The site on this bacterial RelE/StbE-family toxin, an mRNA interferase from a type II toxin-antitoxin system, poses a problem of mixed chemistry. Its exposed leucines and isoleucines lie among lysines, arginines and glutamines, so a binder has to cover greasy surface without leaving polar groups buried and unpaired. Ours is a helical minibinder of 65 residues.

The target sequence is: MKKSLSRIDYSKGFNKQLKKAPLSIKIALRQRLGLFIADQFHPQLNNHTLTGKYKGYRSINITGDWRAIYSEEKDAVIFELLGTHSQLYK

The starting binder is: SEREIVAQMARFLAQFRRERGSDGPKETKLAIGREVMRLLIIQSGGLSPEALARMERVIERLASQ

The two are predicted to dock like this:
């Protein structure tokens, strides 16, 4: 039996980037969030740990080069950043 | 418009169910609907209580299918 779903929180930075994102990214994010909730490690998400600057965070693919970066606490997933690879690693 | 945002929710749930399967646990479907509702609220800068109630009804209907 799978455990209960973790609470999902969105940082102010994530929300700011979401509001500015193109419509196609907003739509894709909804689909990817649905997939994440159904199966956090679904292969299509390419969910992986990050190193260096973002050590301790994980990344999922949205579409194209857009990524959502999140952290985990005991009872919550916190989406911290949303952007293209160049925006996140400049 | 709020009416269009509610329609986006209905369209999302119908398409997601079609593409990813319809037989998952109801609580997972409700969680998905509620989190997408939160994203839509963030994108729109808020929704009226009437629109929120309408979205909840859509989520319940599709989660029960």
């Amino acid at each position: 039996m799978k455990k209960s779903l973790s609470r999902i929180d969105y940082s102010k930075g994530f929300n700011k980037q979401l509001k500015k994102a193109p419509l196609s990214i907003k739509i894709a994010l909804r689909q990817r969030l649905g997939l994440f909730i159904a199966d956090q490690f679904h292969p299509q998400l390419n969910n992986h740990t990050l190193t260096g600057k973002y050590k301790g965070y994980r990344s999922i693919n949205i579409t194209g080069d857009w990524r959502a970066i999140y952290s985990e606490e005991k009872d919550a997933v916190i989406f911290e950043l949303l952007g293209t690879h160049s925006q996140l690693y400049k | 418009s709020e009416r269009e945002i509610v329609a986006q929710m209905a369209r999302f749930l119908a398409q997601f169910r079609r593409e990813r399967g319809s037989d998952g646990p109801k609580e997972t479907k409700l969680a998905i609907g509620r989190e997408v509702m939160r994203l839509l609220i963030i994108q729109s800068g808020g929704l009226s209580p009437e629109a929120l109630a309408r979205m909840e009804r859509v989520i319940e209907r599709l989660a029960s299918q």

Every structure and every effect on binding described here is computed, not measured. At the start, the binder's first helix lies along the target helix running from Arg30 to Leu35, while its second reaches across to the target strand bearing Ile8 and Tyr10. Each candidate is a single edit to the working design, meaning the best one so far.

We begin with Leu39 to Asp, in the binder's second helix, where the leucine nestles among the target's Tyr10, Leu29, Arg30 and Leu33. The bottom line is far poorer predicted binding. No reliable bound arrangement emerges. Even with an arginine nearby, this pocket is largely nonpolar, and stripping the water from a carboxylate to bury it here probably costs too much. Leu39 stays.

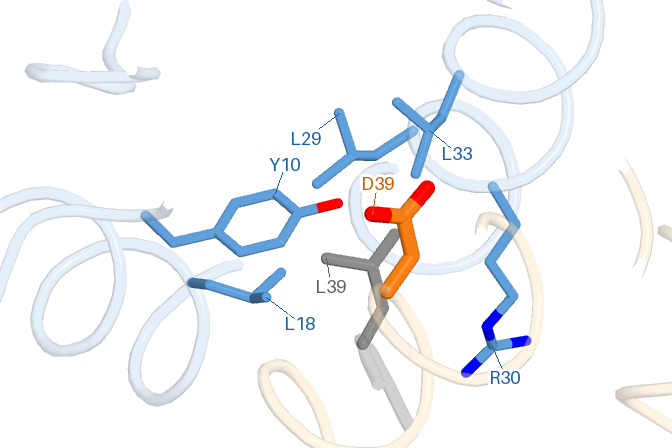
Leu39 to Asp, overlaid on the earlier design's pose, with the old side chain in gray, the new one in orange and the target's Tyr10, Leu18, Leu29, Arg30 and Leu33 in blue. The close-ups each come from a single predicted structure, whose polar contacts are dashed; the text follows the consensus of the predictions, so the two can differ.

Arg20 to Tyr edits the binder's first helix, where the arginine leans on the target's Leu35 and hydrogen-bonds to its Gln44. Here the call is that predicted binding is up. The tyrosine lies against the target's Leu35 and Gln31 and hydrogen-bonds to the latter, while binder Leu40 eases away from target Arg30. A rigid ring plausibly covers the leucine better than a flexible, charged chain does. This becomes the working design.

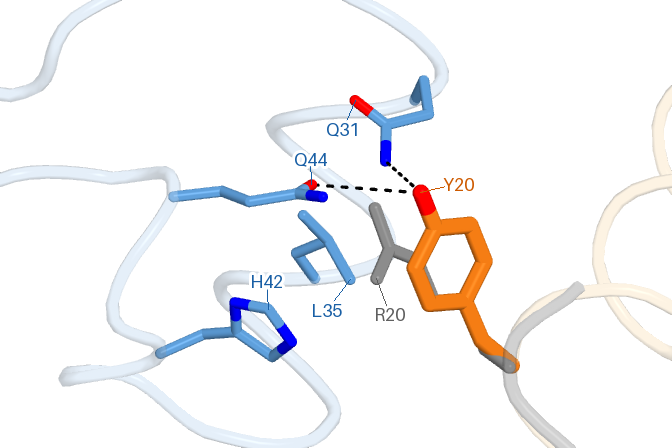
Arg20 to Tyr, with the target's Gln31, Leu35, His42 and Gln44.

Ile42 to Arg replaces a residue of the binder's second helix that touches the target's Tyr10, Asn15, Leu18 and Lys19. If tested, this candidate is expected to come out far behind the working design. It cannot be placed on the target with any confidence. The likely trouble is that a compact hydrophobic contact gives way to a positive charge beside a target lysine.

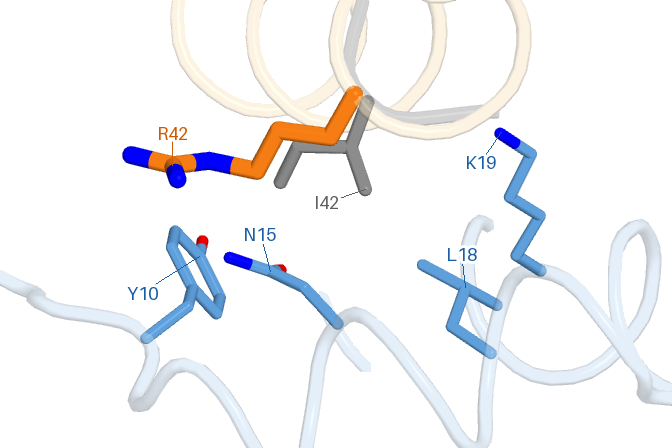
Ile42 to Arg, beside the target's Tyr10, Asn15, Leu18 and Lys19.

Leu40 to Phe enlarges a nearby binder side chain that only grazes target Arg30. Once phenylalanine is in place, the binder is predicted to hold the target more loosely. The ring does settle against Arg30, but binder Val36 loses that same arginine and binder Ile42 loses target Leu18. The new contact seems to come at its neighbours' expense, and Leu40 is kept.

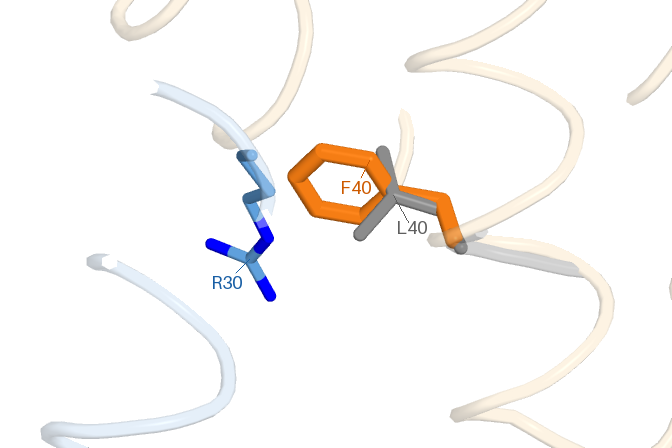
Leu40 to Phe, next to the target's Arg30.

Next is Glu35 to Trp. This second-helix glutamate rests against the target's Ile8, Leu33 and Ile37 and hydrogen-bonds to its Tyr10. The resulting candidate is modelled as a much looser binder than the working design, with no dependable docking geometry. The surroundings are greasy, but the indole probably does not fit, and it cannot accept a hydrogen bond as the carboxylate can.

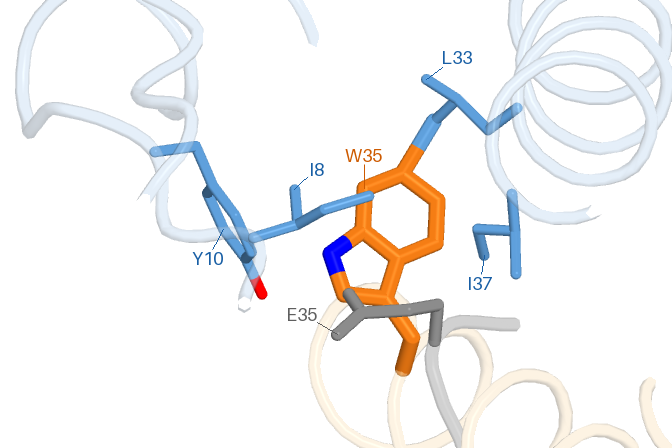
Glu35 to Trp, among the target's Ile8, Tyr10, Leu33 and Ile37.

Pro25 to Ile falls in the loop between the binder's first two helices, where the proline just brushes target Lys2. The upshot is much poorer computed binding. Isoleucine brushes Lys2 just as lightly, and binder Leu40 regains target Arg30, so the contacts do not explain the loss. Proline may help shape the turn that positions the helices.

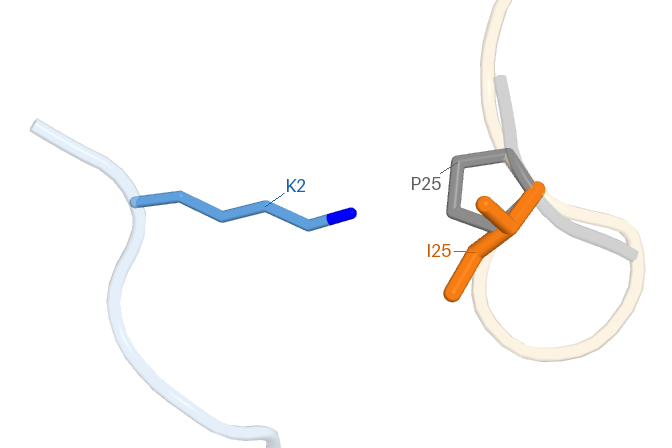
Pro25 to Ile, with the target's Lys2.

Phe12 to Trp enlarges a ring on the binder's first helix that lies over the target's Arg30 and Gln31. The call for this edit is that predicted binding is sharply down. Tryptophan touches the same residues, and binder Leu40 again picks up Arg30. Nothing in those contacts accounts for the drop, though extra aromatic bulk may suit this polar patch poorly.

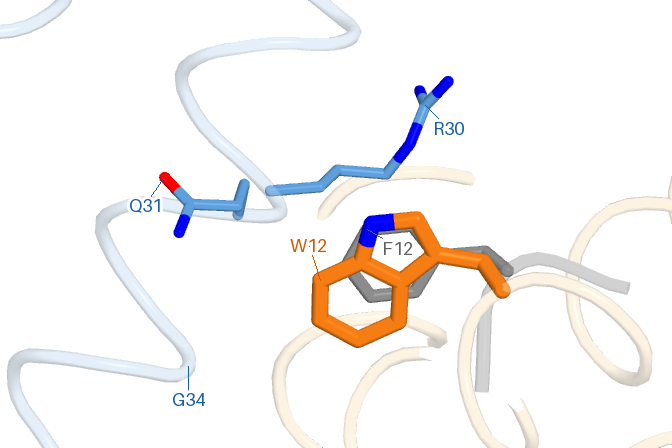
Phe12 to Trp, with the target's Arg30, Gln31 and Gly34.

Gln43 to Trp alters the far end of the binder's second helix, where the glutamine contacts the target's Leu18 and Lys26 and hydrogen-bonds to its Arg30. Put to the test, it is predicted to trail the working design by a long way. No convincing complex forms in the model. Presumably the arginine loses a polar partner and is crowded by a large ring instead.

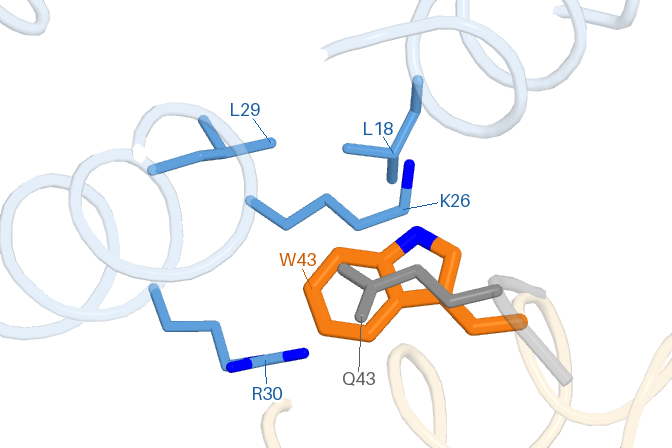
Gln43 to Trp, near the target's Leu18, Lys26, Leu29 and Arg30.

Phe12 to Glu returns to the binder ring covering the target's Arg30 and Gln31. With glutamate there, the binder is predicted to grip the target more tightly. Glu12 forms a salt bridge with Arg30 and a backbone hydrogen bond with Gln31. Elsewhere, binder Tyr20 leaves Gln31 for a hydrogen bond to target Arg32, and binder Glu35 shifts its packing from target Leu33 to Tyr10. Pairing the charge of Arg30 appears to be worth more than covering it with either ring. Glu12 joins Tyr20 in the working design.

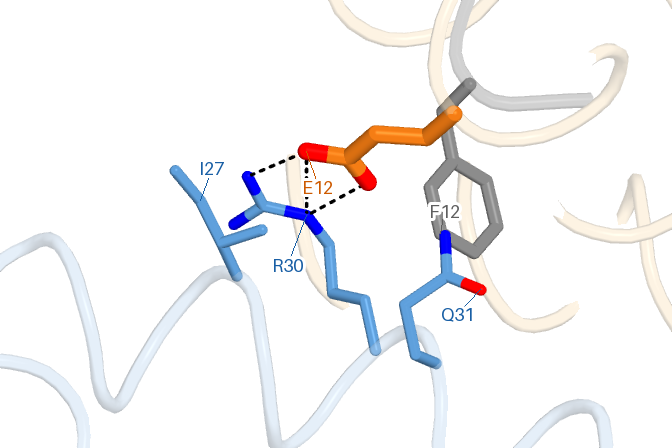
Phe12 to Glu, with the target's Ile27, Arg30 and Gln31.

The edit now under evaluation is Ile42 to Leu, at a binder position that in this working design meets the target's Tyr10 and Asn15. The candidate is computed to bind about as tightly as before. Leucine touches both more lightly, while binder Thr28 comes up against target Ala38. Given the arginine result, hydrophobic character and moderate size seem to matter more than branching. Ile42 is retained.

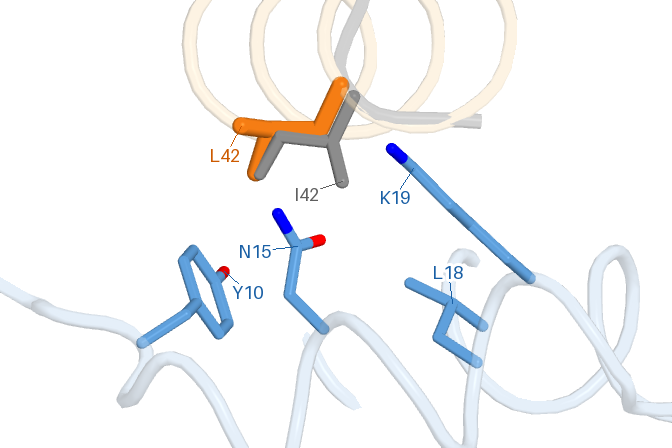
Ile42 to Leu, beside the target's Tyr10, Asn15, Leu18 and Lys19.

Tyr20 to His shrinks the binder ring that sits on target Leu35 and currently hydrogen-bonds to the target's Arg32 and Gln44. The bottom line is that predicted binding is essentially unaffected. Histidine keeps the Leu35 contact without those hydrogen bonds, and binder Thr28 gains target Ala38. This suggests that the ring against the leucine does most of the work. The working design keeps tyrosine.

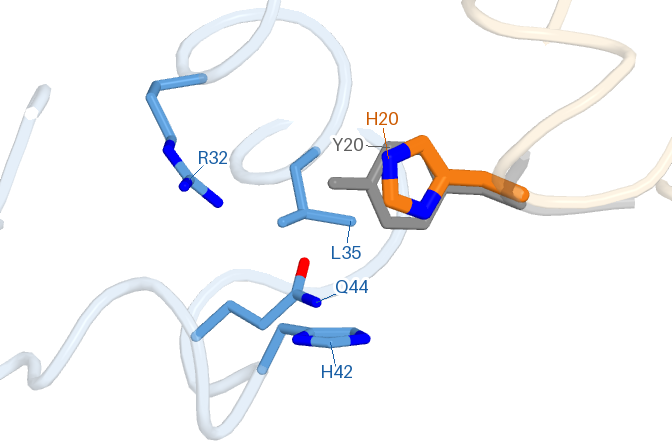
Tyr20 to His, with the target's Arg32, Leu35, His42 and Gln44.

Glu35 to Tyr revisits the binder glutamate, which now lies against the target's Ile8, Tyr10 and Ile37 and still hydrogen-bonds to Tyr10. Here the call is a steep fall in predicted binding. As with tryptophan, the binder's placement becomes uncertain. Both results point to a spot that needs a slim hydrogen-bond acceptor, for which a hydroxyl on a bulky ring is a poor substitute.

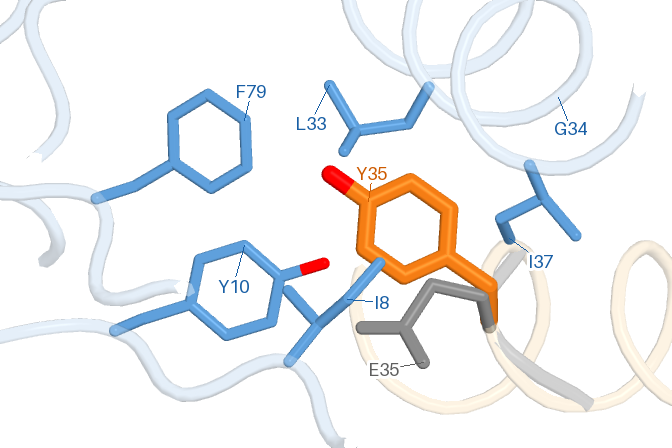
Glu35 to Tyr, overlaid on the earlier design's pose, with the target's Ile8, Tyr10, Leu33, Gly34, Ile37 and Phe79.

Phe16 to His changes a ring on the binder's first helix that spans the target's Gln31, Gly34 and Leu35. If tested, it is expected to finish behind the working design. Histidine stays against Gln31 and Gly34 and hydrogen-bonds to the Gln31 backbone, but lets go of Leu35. Binder Glu12 and Tyr20 lose their hydrogen bonds to target Gln31 and Arg32, and binder Val36 slips off target Arg30. A glycine leaves a flat patch on a helix, which a nonpolar phenyl ring probably covers better.

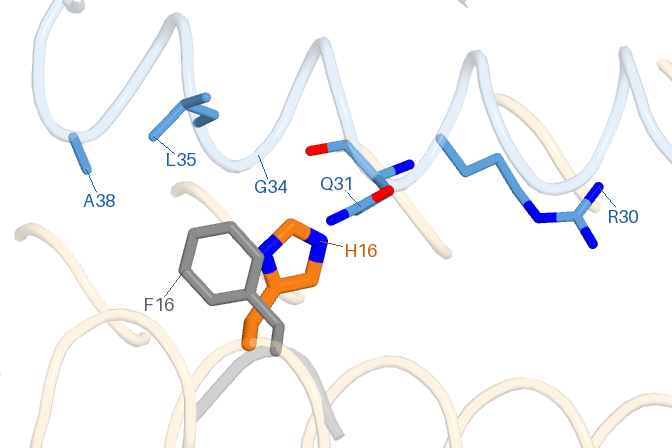
Phe16 to His, over the target's Arg30, Gln31, Gly34, Leu35 and Ala38.

Phe16 to Trp puts a larger binder ring over that same stretch of the target. Once the swap is made, the modelled binder holds on more loosely. Tryptophan keeps the old contacts, reaches target Ala38 and hydrogen-bonds to the backbone of target Gln31. Binder Thr28 also meets Ala38, while binder Tyr20 loses its bond to target Arg32. These mostly added contacts do not explain the decline; perhaps phenylalanine simply fits with less strain. It stays.

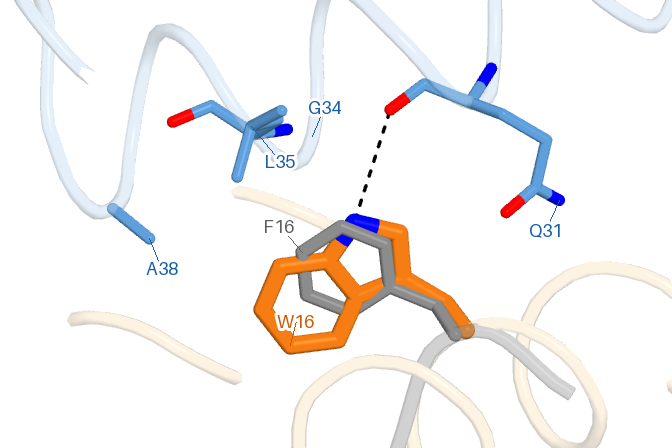
Phe16 to Trp, over the target's Gln31, Gly34, Leu35 and Ala38.

With Ile32 to Leu, the residue in question is on the binder's second helix, against the target's Gly34 and Ile37. The result is predicted to be a far looser binder than the working design. Leucine keeps Gly34 but loses Ile37, and the first helix is disturbed too: binder Phe16 leaves target Leu35, and binder Glu12 and Tyr20 lose their hydrogen bonds to target Gln31 and Arg32. Isoleucine's branch near the backbone may help seat both helices.

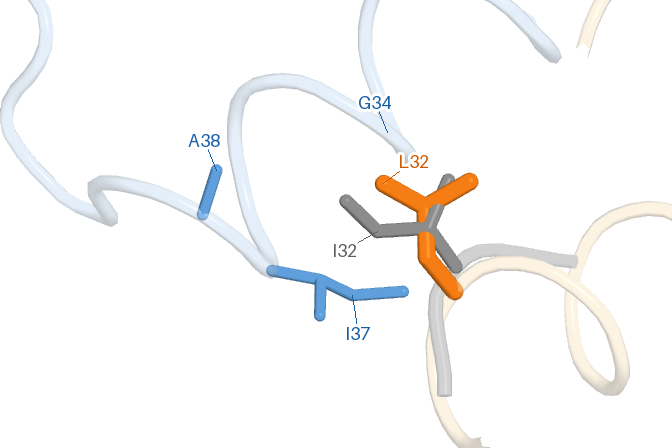
Ile32 to Leu, with the target's Gly34, Ile37 and Ala38.

Tyr20 to Asn puts a small amide in place of the binder ring that covers target Leu35 and bonds to the target's Arg32 and Gln44. The net effect is far poorer predicted binding. Asparagine makes neither bond and scarcely reaches Leu35, although binder Thr28 gains target Ala38. Since histidine gives up the same bonds at no evident cost, uncovering the leucine is the likelier cause.

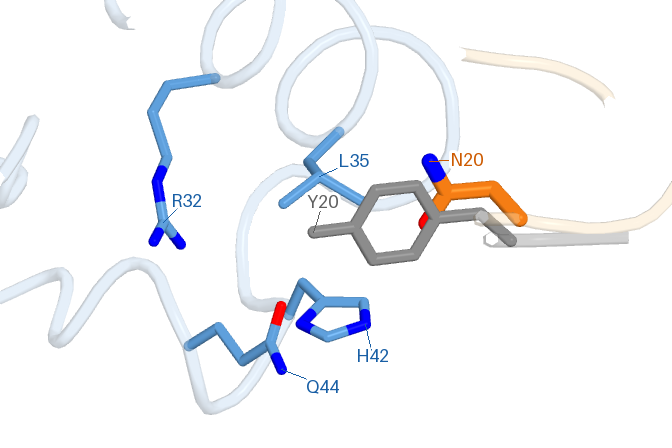
Tyr20 to Asn, with the target's Arg32, Leu35, His42 and Gln44.

Thr28 to Trp comes early in the binder's second helix, where the threonine only skims the target's Ile37 and Ala38. The call is that computed binding is down by a wide margin. Tryptophan engages those residues no more closely, while binder Phe16 loses target Gln31 and binder Tyr20 loses its bonds to target Arg32 and Gln44. The bulk may nudge the first helix out of position.

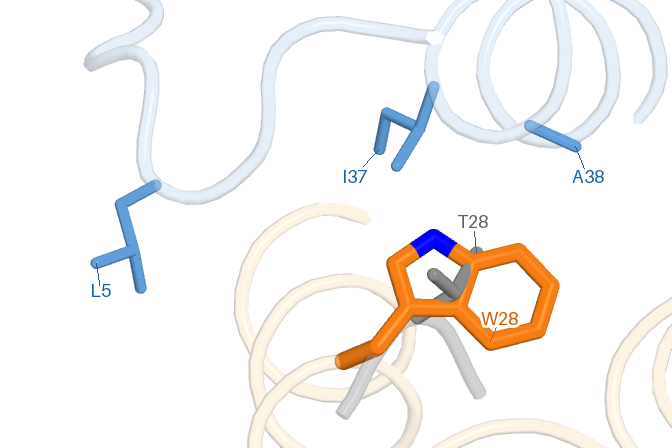
Thr28 to Trp, near the target's Leu5, Ile37 and Ala38.

Gln43 to Glu adds a charge to the binder side chain that lies against the target's Leu18 and Lys26 and hydrogen-bonds to its Arg30. In a test, this candidate is expected to come out ahead of the working design. Glutamate keeps the packing and turns the hydrogen bond into a salt bridge, though binder Tyr20 loses its bond to target Arg32. Unlike tryptophan, it preserves glutamine's shape, and its charge probably complements this basic corner. The edit is carried forward.

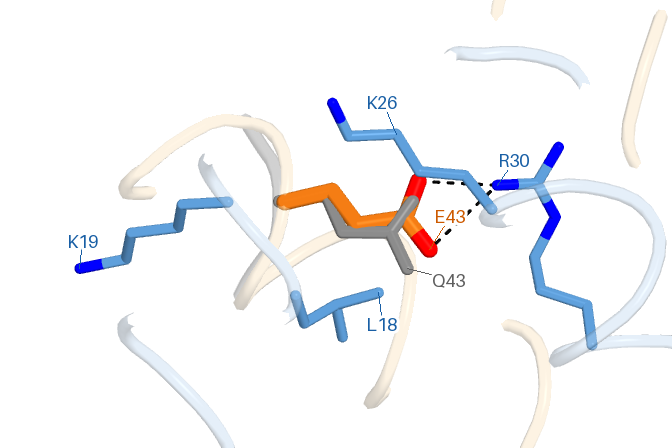
Gln43 to Glu, with the target's Leu18, Lys19, Lys26 and Arg30.

The best design overall combines Arg20 to Tyr, Phe12 to Glu and Gln43 to Glu. It is predicted to bind far better than the start, and its interface is modelled with confidence.

Its sequence is: SEREIVAQMARELAQFRREYGSDGPKETKLAIGREVMRLLIIESGGLSPEALARMERVIERLASQ

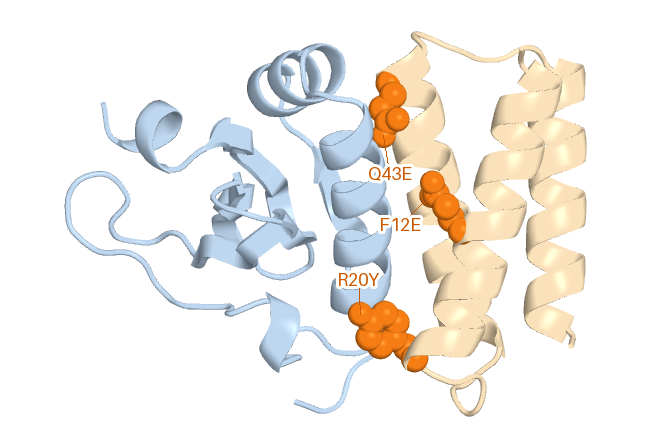
The whole final complex, with the target in pale blue, the binder in pale orange and the side chains that differ from the start as orange spheres.

For this target, the predictions favor a closely fitted hydrophobic centre with acidic partners for the target's Arg30, supplied by binder Glu12 and Glu43. On the binder's second helix, they favor Leu39 in the pocket by target Tyr10 and Leu33, Ile32 against target Gly34 and Ile37, and Glu35 hydrogen-bonded to target Tyr10. Binder position 42 takes a medium aliphatic residue, either isoleucine or leucine, while binder Val36 and Leu40 flank target Arg30. On the first helix, the preference is for Phe16 over target Gly34 and for a ring at position 20, tyrosine or histidine, against target Leu35. In the final model that tyrosine also hydrogen-bonds to the target's Gln31 and Gln44.

The predictions argue against putting charge into the hydrophobic contacts at binder positions 39 and 42, dropping the ring at 20, moving the branch at 32 or disturbing the loop proline. Most consistently, they disfavor added aromatic bulk at binder positions 12, 16, 28, 35, 40 and 43, even where the larger side chain touches more of the target.